Q: The target is a transthyretin/hydroxyisourate hydrolase domain-containing protein from Pseudomonadota, possibly a single domain of it, and the binder is a 72-residue minibinder. Here are the sequences.

Target: MSNLSVHVVDVANGHVAQGLSIQVVRVNGLDRQAVYSGCIEADGLALGLSQLSIPTSICEVVLEVGCYYQRPGSKLPHLPFLDEVVYRFGLDDPQQHYHLPFAMTPWGFSCFRGGA

Starting design: HSEEEESREATAIAKMLIDKMDAMAKAGDKDFEKFLKLEIQFFKALPKIKDKEERKLLLEQEFVAEKKFANQ

Co-folded model of the target and the binder:
């Protein structure tokens, strides 16, 4: 069983953030290694992330929020307020599952460690 | 079946799933796989709900349910 799941909701539009690009990065001092790149699917989860088992490390979830909200006719500023959202957390025990539910708008986000 | 009937059915399902999530927190049930299955089912029902403002309200309620589960 994988030890990390990411779920993202687009609150501004009332649905999951399908198509949002995300990365998961392992951080070790100055070294940063992307261990996952993908997008949010129709169920709100990051496709293929369930196939990873991440060892003890400091991790970042990087959400490309600005690009997600760019669309024709958008009333949003040319330079989006949220560009990338970076959520850095400690994955201390790889035997636990870390679920990260994100809720976002163009102007803010919320995340906390879900159950497990 | 009509689009309105499908939307009404999806709304009832979404509300039932939120109630089940709330019940887990109230009972102290920390089974994450069970909670995640409820969450996935909720997000499969949500796009079938026609009214955007109703979807937003249900999303806020689901997020509150997640916070309750995480904080038990």
């Amino acid at each position: 069983m994988s030890n990390l799941s990411v779920h993202v909701v687009d609150v501004a539009n009332g649905h999951v953030a399908q198509g949002l690009s995300i990365q998961v990065v392992r951080v070790n001092g100055l070294d940063r290694q992307a261990v996952y790149s993908g997008c949010i699917e129709a169920d709100g989860l990051a496709l293929g992330l369930s196939q990873l088992s991440i060892p003890t490390s400091i991790c970042e979830v990087v959400l490309e929020v600005g690009c997600y909200y760019q669309r024709p006719g958008s009333k949003l500023p040319h330079l989006p307020f949220l560009d990338e959202v970076v959520y850095r957390f400690g994955l201390d025990d790889p035997q636990q599952h870390y679920h990260l539910p994100f809720a976002m708008t163009p102007w803010g986000f919320s995340c906390f460690r879900g159950g497990a | 079946h009509s689009e309105e009937e499908e939307s009404r059915e999806a709304t009832a399902i979404a509300k039932m799933l939120i109630d089940k999530m709330d019940a887990m927190a109230k009972a102290g049930d920390k089974d994450f796989e069970k909670f995640l299955k409820l969450e996935i089912q909720f997000f499969k029902a949500l796009p079938k709900i026609k009214d955007k403002e109703e979807r937003k309200l249900l999303l806020e309620q689901e997020f509150v349910a997640e916070k309750k589960f995480a904080n038990q």

How does this design sit on the target?

A: It has three helices, but no position on the target that can be trusted. All the structures and binding effects here are computed predictions, not measurements. Each variant is compared with the template, meaning the best design so far, which for now is the starting design.

Q: Going by the predictions, is F32Y/K34E/Q61E something I'd regret ordering?

A: Probably; predicted binding gets worse. In the binder's second helix, F32Y adds a hydroxyl to a ring and K34E reverses a charge, while Q61E adds an acid to the third. Neither design docks convincingly, so there are no contacts to explain the drop.

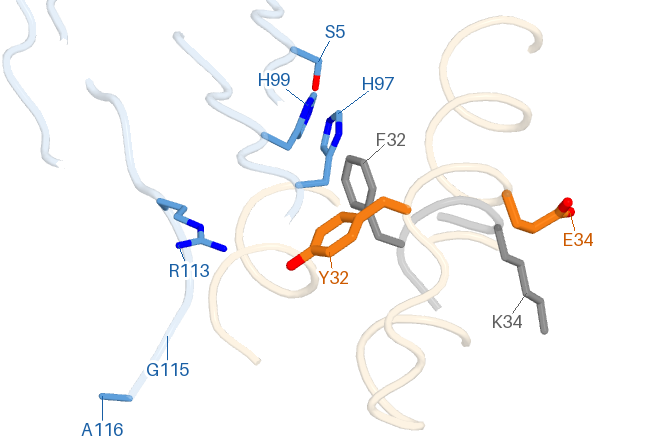
F32Y and K34E near target H97, H99, G115 and A116, with old side chains in gray, new ones in orange and target residues in blue. Throughout, dashed lines are the polar contacts of just the one model drawn; the text follows the consensus of the predictions, so the two can differ.

Q: Is the L36M variant predicted to bind less well than the template?

A: Yes, less well. A branched hydrophobic side chain in the second helix becomes a more flexible one. The binder's placement stays uncertain, and the reason for the loss is unclear.

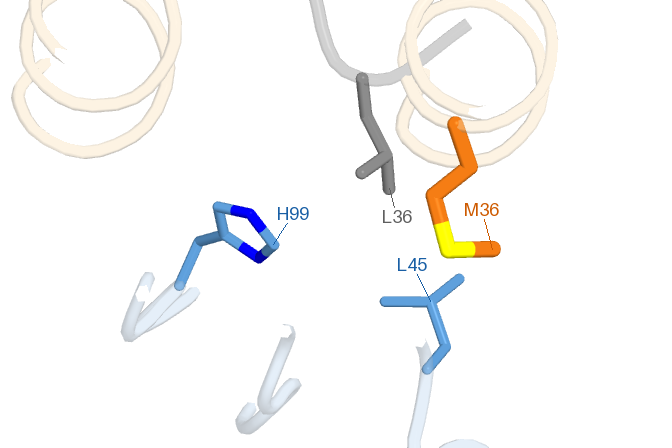
L36M with target L45 and H99.

Q: Is the R55L variant predicted to be the better binder?

A: No, it's predicted to be worse. The third helix gives up a positive, hydrogen-bonding side chain for a nonpolar one. With no reliable complex before or after, I can't point to a lost interaction.

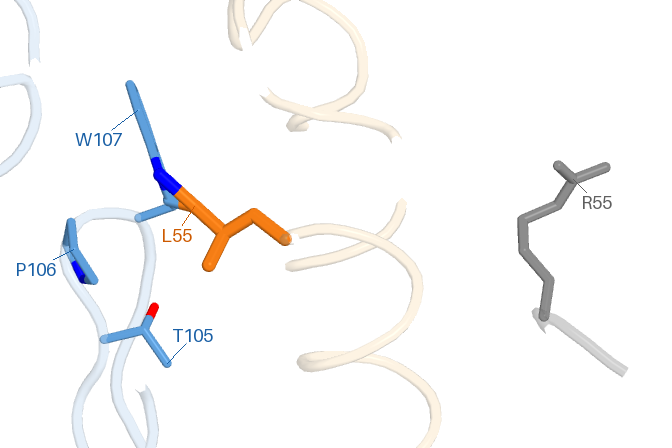
R55L with target T105, P106 and W107, the old binder overlaid on the new pose.

Q: Would the predictions make me regret ordering E39L/K56Y/A70K?

A: Probably; computed binding is weaker. The second helix trades an acid for leucine, and the third trades a lysine for tyrosine and gains another lysine near its end. The binder still doesn't settle anywhere, and the effects of the swaps can't be separated.

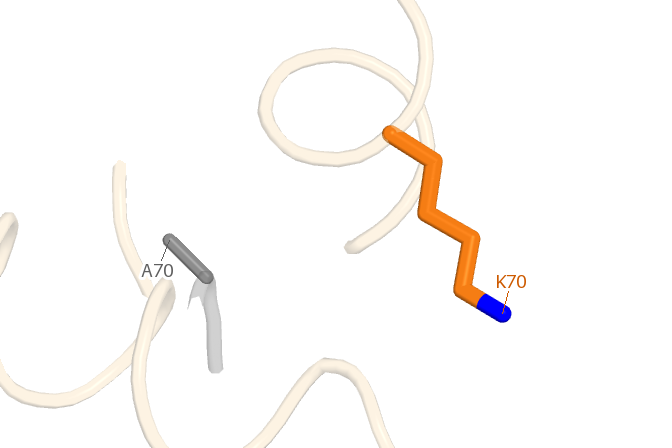
A70K, with the old binder overlaid on the new pose and no target residue close enough to draw.

Q: Is F32S expected to bind less well than the template?

A: Yes, less well. A small polar side chain replaces the large ring in the second helix. Losing nonpolar surface may be the cost, but that is a guess while the docking remains unresolved.

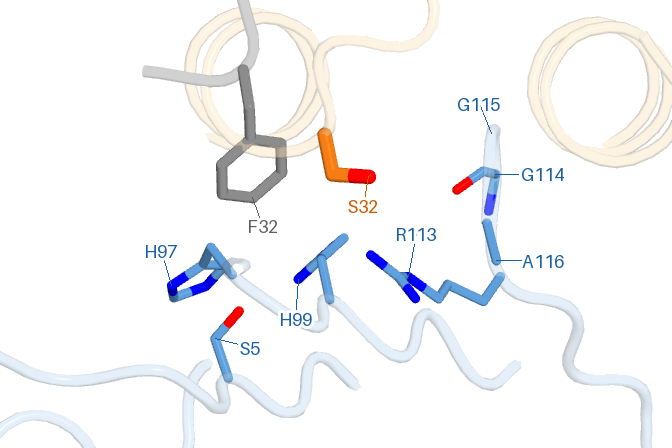
F32S near target H97, H99, G115 and A116.

Q: Does F32Y/E33A/L46I come out as the better binder in the predictions?

A: No, it's predicted to be worse. These swaps add a hydroxyl, remove a charge and move a side-chain branch closer to the backbone, all in the second helix. Again there is no dependable interface to interpret. F32Y has now appeared in two weaker variants, but never alone.

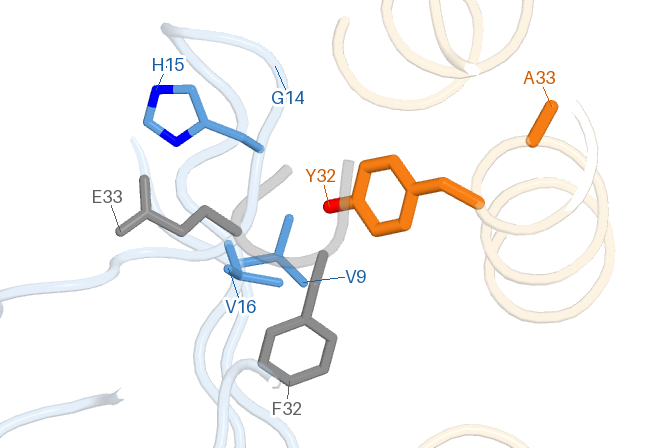
F32Y and E33A with target V9, G14, H15 and V16, the old binder overlaid on the new pose.

Q: On predicted binding, is K20E/E39A/I40K an order I'd regret?

A: No, predicted binding improves greatly, and this becomes the template. K20E reverses a charge in the first helix, while E39A removes an acid and I40K replaces a hydrophobic residue with lysine in the second. The binder now has a defined position, with its second and third helices against the target's strands and adjoining loops.

Yet none of the new residues touches the target consistently. They may act indirectly, by steadying the helices or discouraging competing orientations, and no single swap can take the credit.

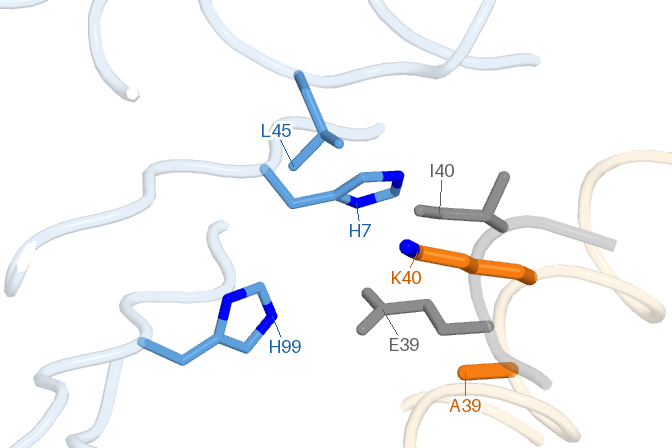
E39A and I40K with target H7, L45 and H99.

Q: Is F32I predicted to bind less well than this new template?

A: Yes, far less well. The binder's F32 lies against target H97 and H99 and the chain's tail at G115 and A116. Isoleucine keeps only H97. Elsewhere, binder K56 gains a hydrogen bond to the backbone of target A12, binder E66 gains one to target H99, and binder F69 meets target G115, but these don't compensate. A broad, flat ring probably bridges the histidines and the tail in a way a shorter side chain cannot.

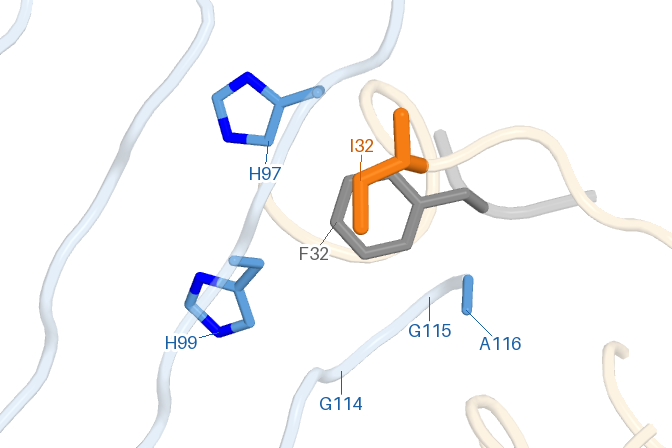
F32I with target H97, H99, G114, G115 and A116.

Q: Is F43L predicted to be the better binder?

A: No, it's predicted to be much worse. F43, in the binder's second helix, covers target H7, V9 and V16, a largely nonpolar patch on the strands. With leucine, the whole placement becomes unreliable. Being hydrophobic is apparently not enough here; the size and flat face of the ring seem to matter.

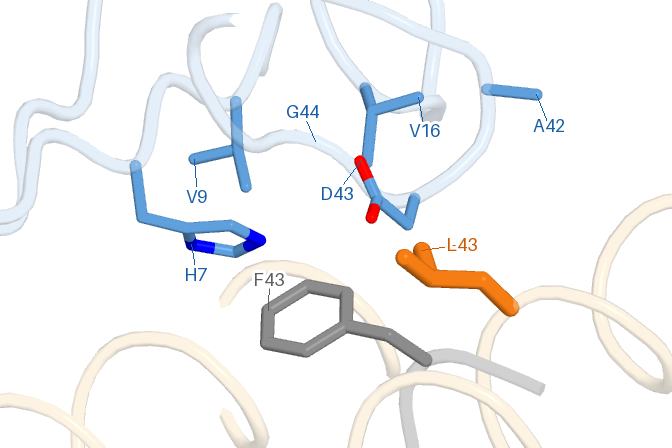
F43L with target H7, V9, V16 and their neighbours.

Q: Do the predictions suggest I'd regret ordering L46Y?

A: Very likely; computed binding falls sharply. L46, further along the second helix, only grazes target G14 and H15, yet with tyrosine the binder no longer docks reliably. So light a contact doesn't explain that loss. The bulkier ring might crowd the edge of the interface or disturb the binder's own helices.

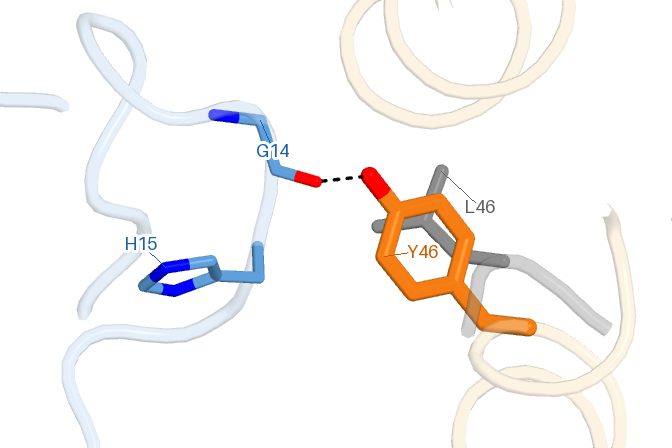
L46Y with target G14 and H15.

Q: Is K52W/R55G/F63L expected to bind less well than the template?

A: Yes, far less well. All three positions are on the binder's third helix and touch the target in the template. K52 rests against target N13. R55 hydrogen-bonds to the backbone of target N13 and G14 and leans on G14. F63 sits among target P101, F102, A103, S110 and F112.

The variant has no trustworthy placement. Glycine can't make the arginine's bonds and tends to weaken helices, leucine offers less surface than phenylalanine, and tryptophan puts bulk beside a polar loop. Any of these could contribute.

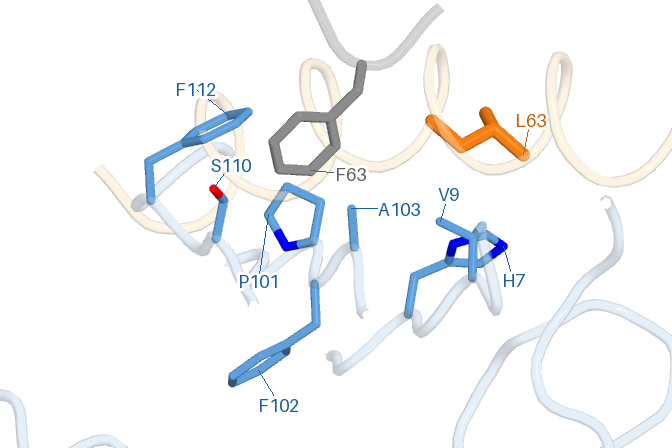
F63L with target P101, F102, A103, S110 and F112, the variant overlaid on the earlier design's pose.

Q: Is the N71Q variant predicted to be the better binder?

A: Yes, it's predicted to be better, and N71Q joins the template. Position 71 is at the end of the binder's third helix, and neither side chain makes lasting contact with the target, so contacts don't account for the gain. Glutamine generally suits helices better than asparagine and may firm up this end.

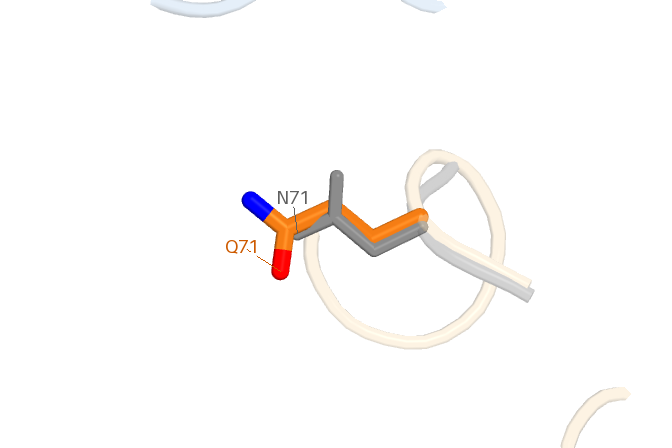
N71Q, with no target residue close enough to draw.

Q: Judging by computed binding, would I regret ordering E66Y?

A: Very likely; predicted binding gets much worse. E66, in the binder's third helix, rests on target F112. Tyrosine keeps that contact, reaches target P101 and G114, and hydrogen-bonds to the target backbone at F112, R113 and G114.

Meanwhile, binder F63 loses target P101 and F102, and binder F32 loses target A116. The new ring appears to compete with the existing ones for space. A residue can gain contacts of its own while the interface as a whole suffers.

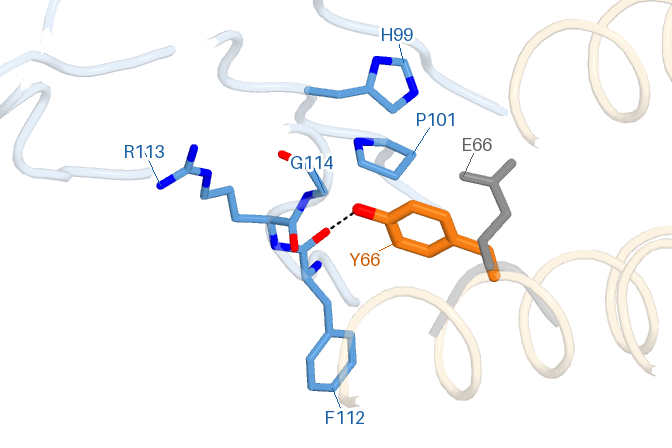
E66Y with target H99, P101, F112, R113 and G114.

Q: Is A39E predicted to bind less well than the template?

A: No, about as well, and the template keeps its alanine. The swap restores the starting residue in the second helix. Alanine has no regular partner on the target, whereas glutamate brushes target H7 and H99. Binder E66 also gains a hydrogen bond to target H99 and a contact with P101, without a net benefit.

Since this reversal is tolerated, the earlier large gain may owe more to K20E, I40K or both, though N71Q is now present too.

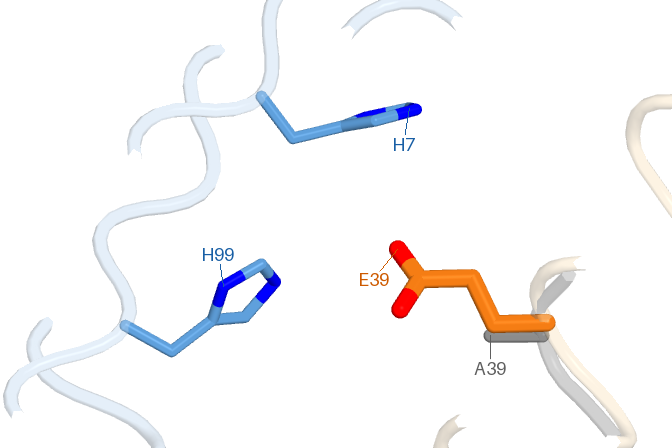
A39E with target H7 and H99.

Q: Do the predictions make D19A/E54I/E60I the better binder?

A: No, it's predicted to be far worse. D19 in the binder's first helix and E54 in its third make no sustained contact with the target, while E60 lies against target V11. Isoleucine might seem a natural partner for valine, but the variant loses its well-defined position. Removing three acids shifts the binder's charge, and the added hydrophobic surface could encourage other orientations. Which swap matters most is unknown.

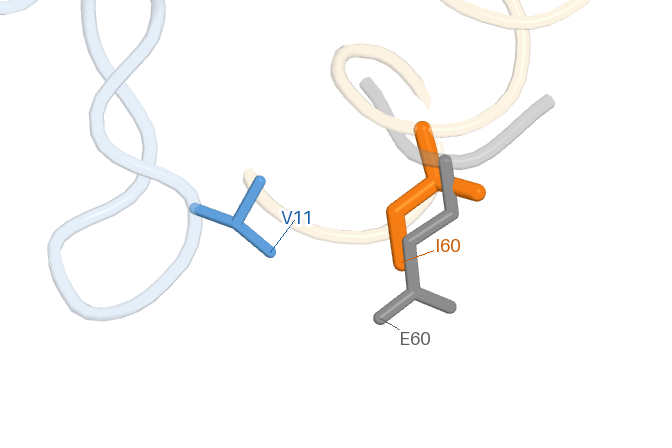
E60I with target V11.

Q: Is E6R/L36E/A39E something I'd regret ordering, as far as predicted binding goes?

A: Not really; predicted binding is about unchanged, and the template stays. Position 6 in the first helix and positions 36 and 39 in the second have no consistent target contact before or after. Binder E66 picks up target P101 and binder A70 picks up target G114, to little effect. These charges are probably tolerated because they lie outside the main contact patches.

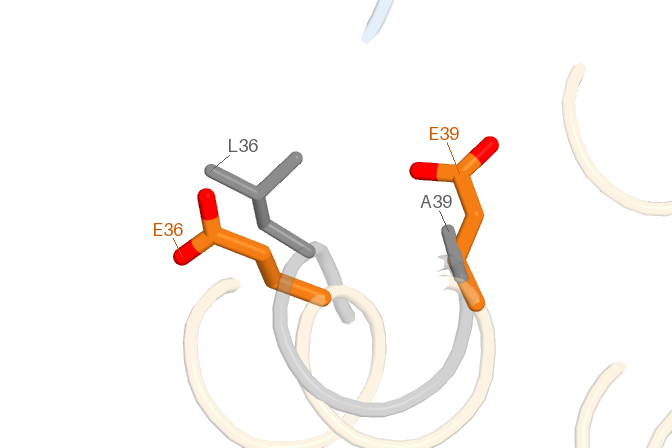
A39E and L36E, with no target residue close enough to draw.

Q: Is F63I expected to bind less well than the template?

A: Yes, far less well. Binder F63 spans target P101, F102, A103, S110 and F112. Isoleucine keeps only A103 of these and also touches target V9. Binder L59 trades target H15 for V11, binder F32 loses target A116, and a new hydrogen bond from binder K52 to target N13 doesn't make up for it.

This swap isolates position 63, and it suggests that a smaller aliphatic side chain can't cover the patch. The earlier variant containing F63L fits that reading.

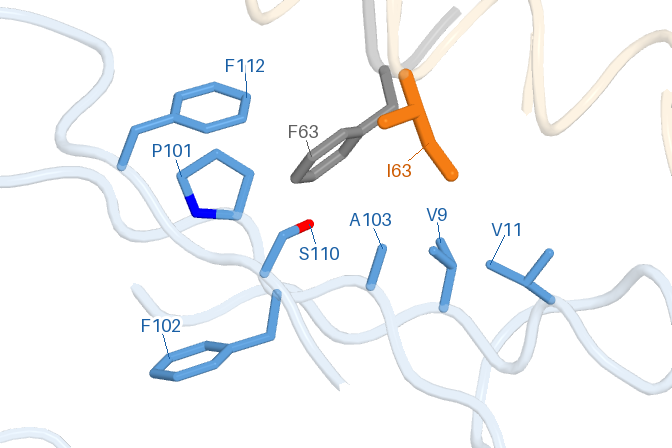
F63I with target V9, V11, P101, F102, A103, S110 and F112.

Q: Which design is best overall?

A: The one carrying K20E/E39A/I40K/N71Q. It is predicted to bind far better than the start, with a confidently modelled interface, although none of its changed residues steadily touches the target.

Final design: HSEEEESREATAIAKMLIDEMDAMAKAGDKDFEKFLKLAKQFFKALPKIKDKEERKLLLEQEFVAEKKFAQQ

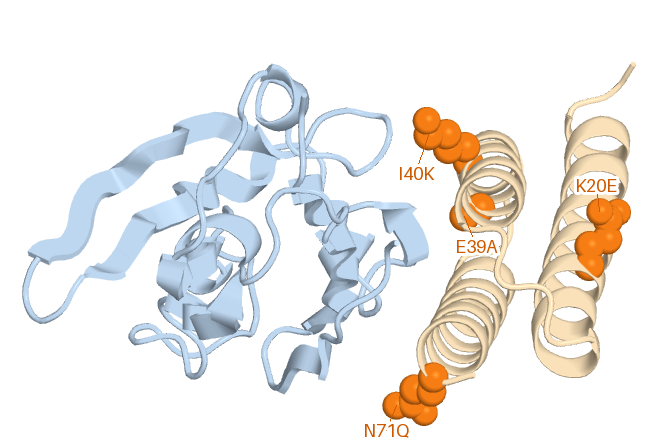
The final complex, with the target in pale blue, the binder in pale orange and the side chains that differ from the start as orange spheres.

Q: What does this target want from a binder?

A: The predictions favor three phenylalanines on the binder: F32 against the target's H97, H99 and tail, F43 over its H7, V9 and V16, and F63 on the patch formed by P101, F102, A103, S110 and F112.

The binder's third helix supplies the rest. In the model, R55 hydrogen-bonds to the target backbone at N13 and G14, and L59 gives nonpolar cover to target V9, G14 and H15. Long, charged side chains line the edges: binder K52, K56 and E60 meet target N13, A12 and V11, respectively. Binder E66 and K67, with the small A70, gather around target F112. Most of these supporting roles rest on modelled contacts rather than single swaps in the docked design.

Away from the interface, the predictions favor keeping binder E20 and K40 together, along with Q71, and they tolerate either alanine or glutamate at 39. They argue against shrinking the phenylalanines to aliphatic side chains, putting tyrosine at 46 or 66, or replacing the acids at 19, 54 and 60 with nonpolar residues all at once.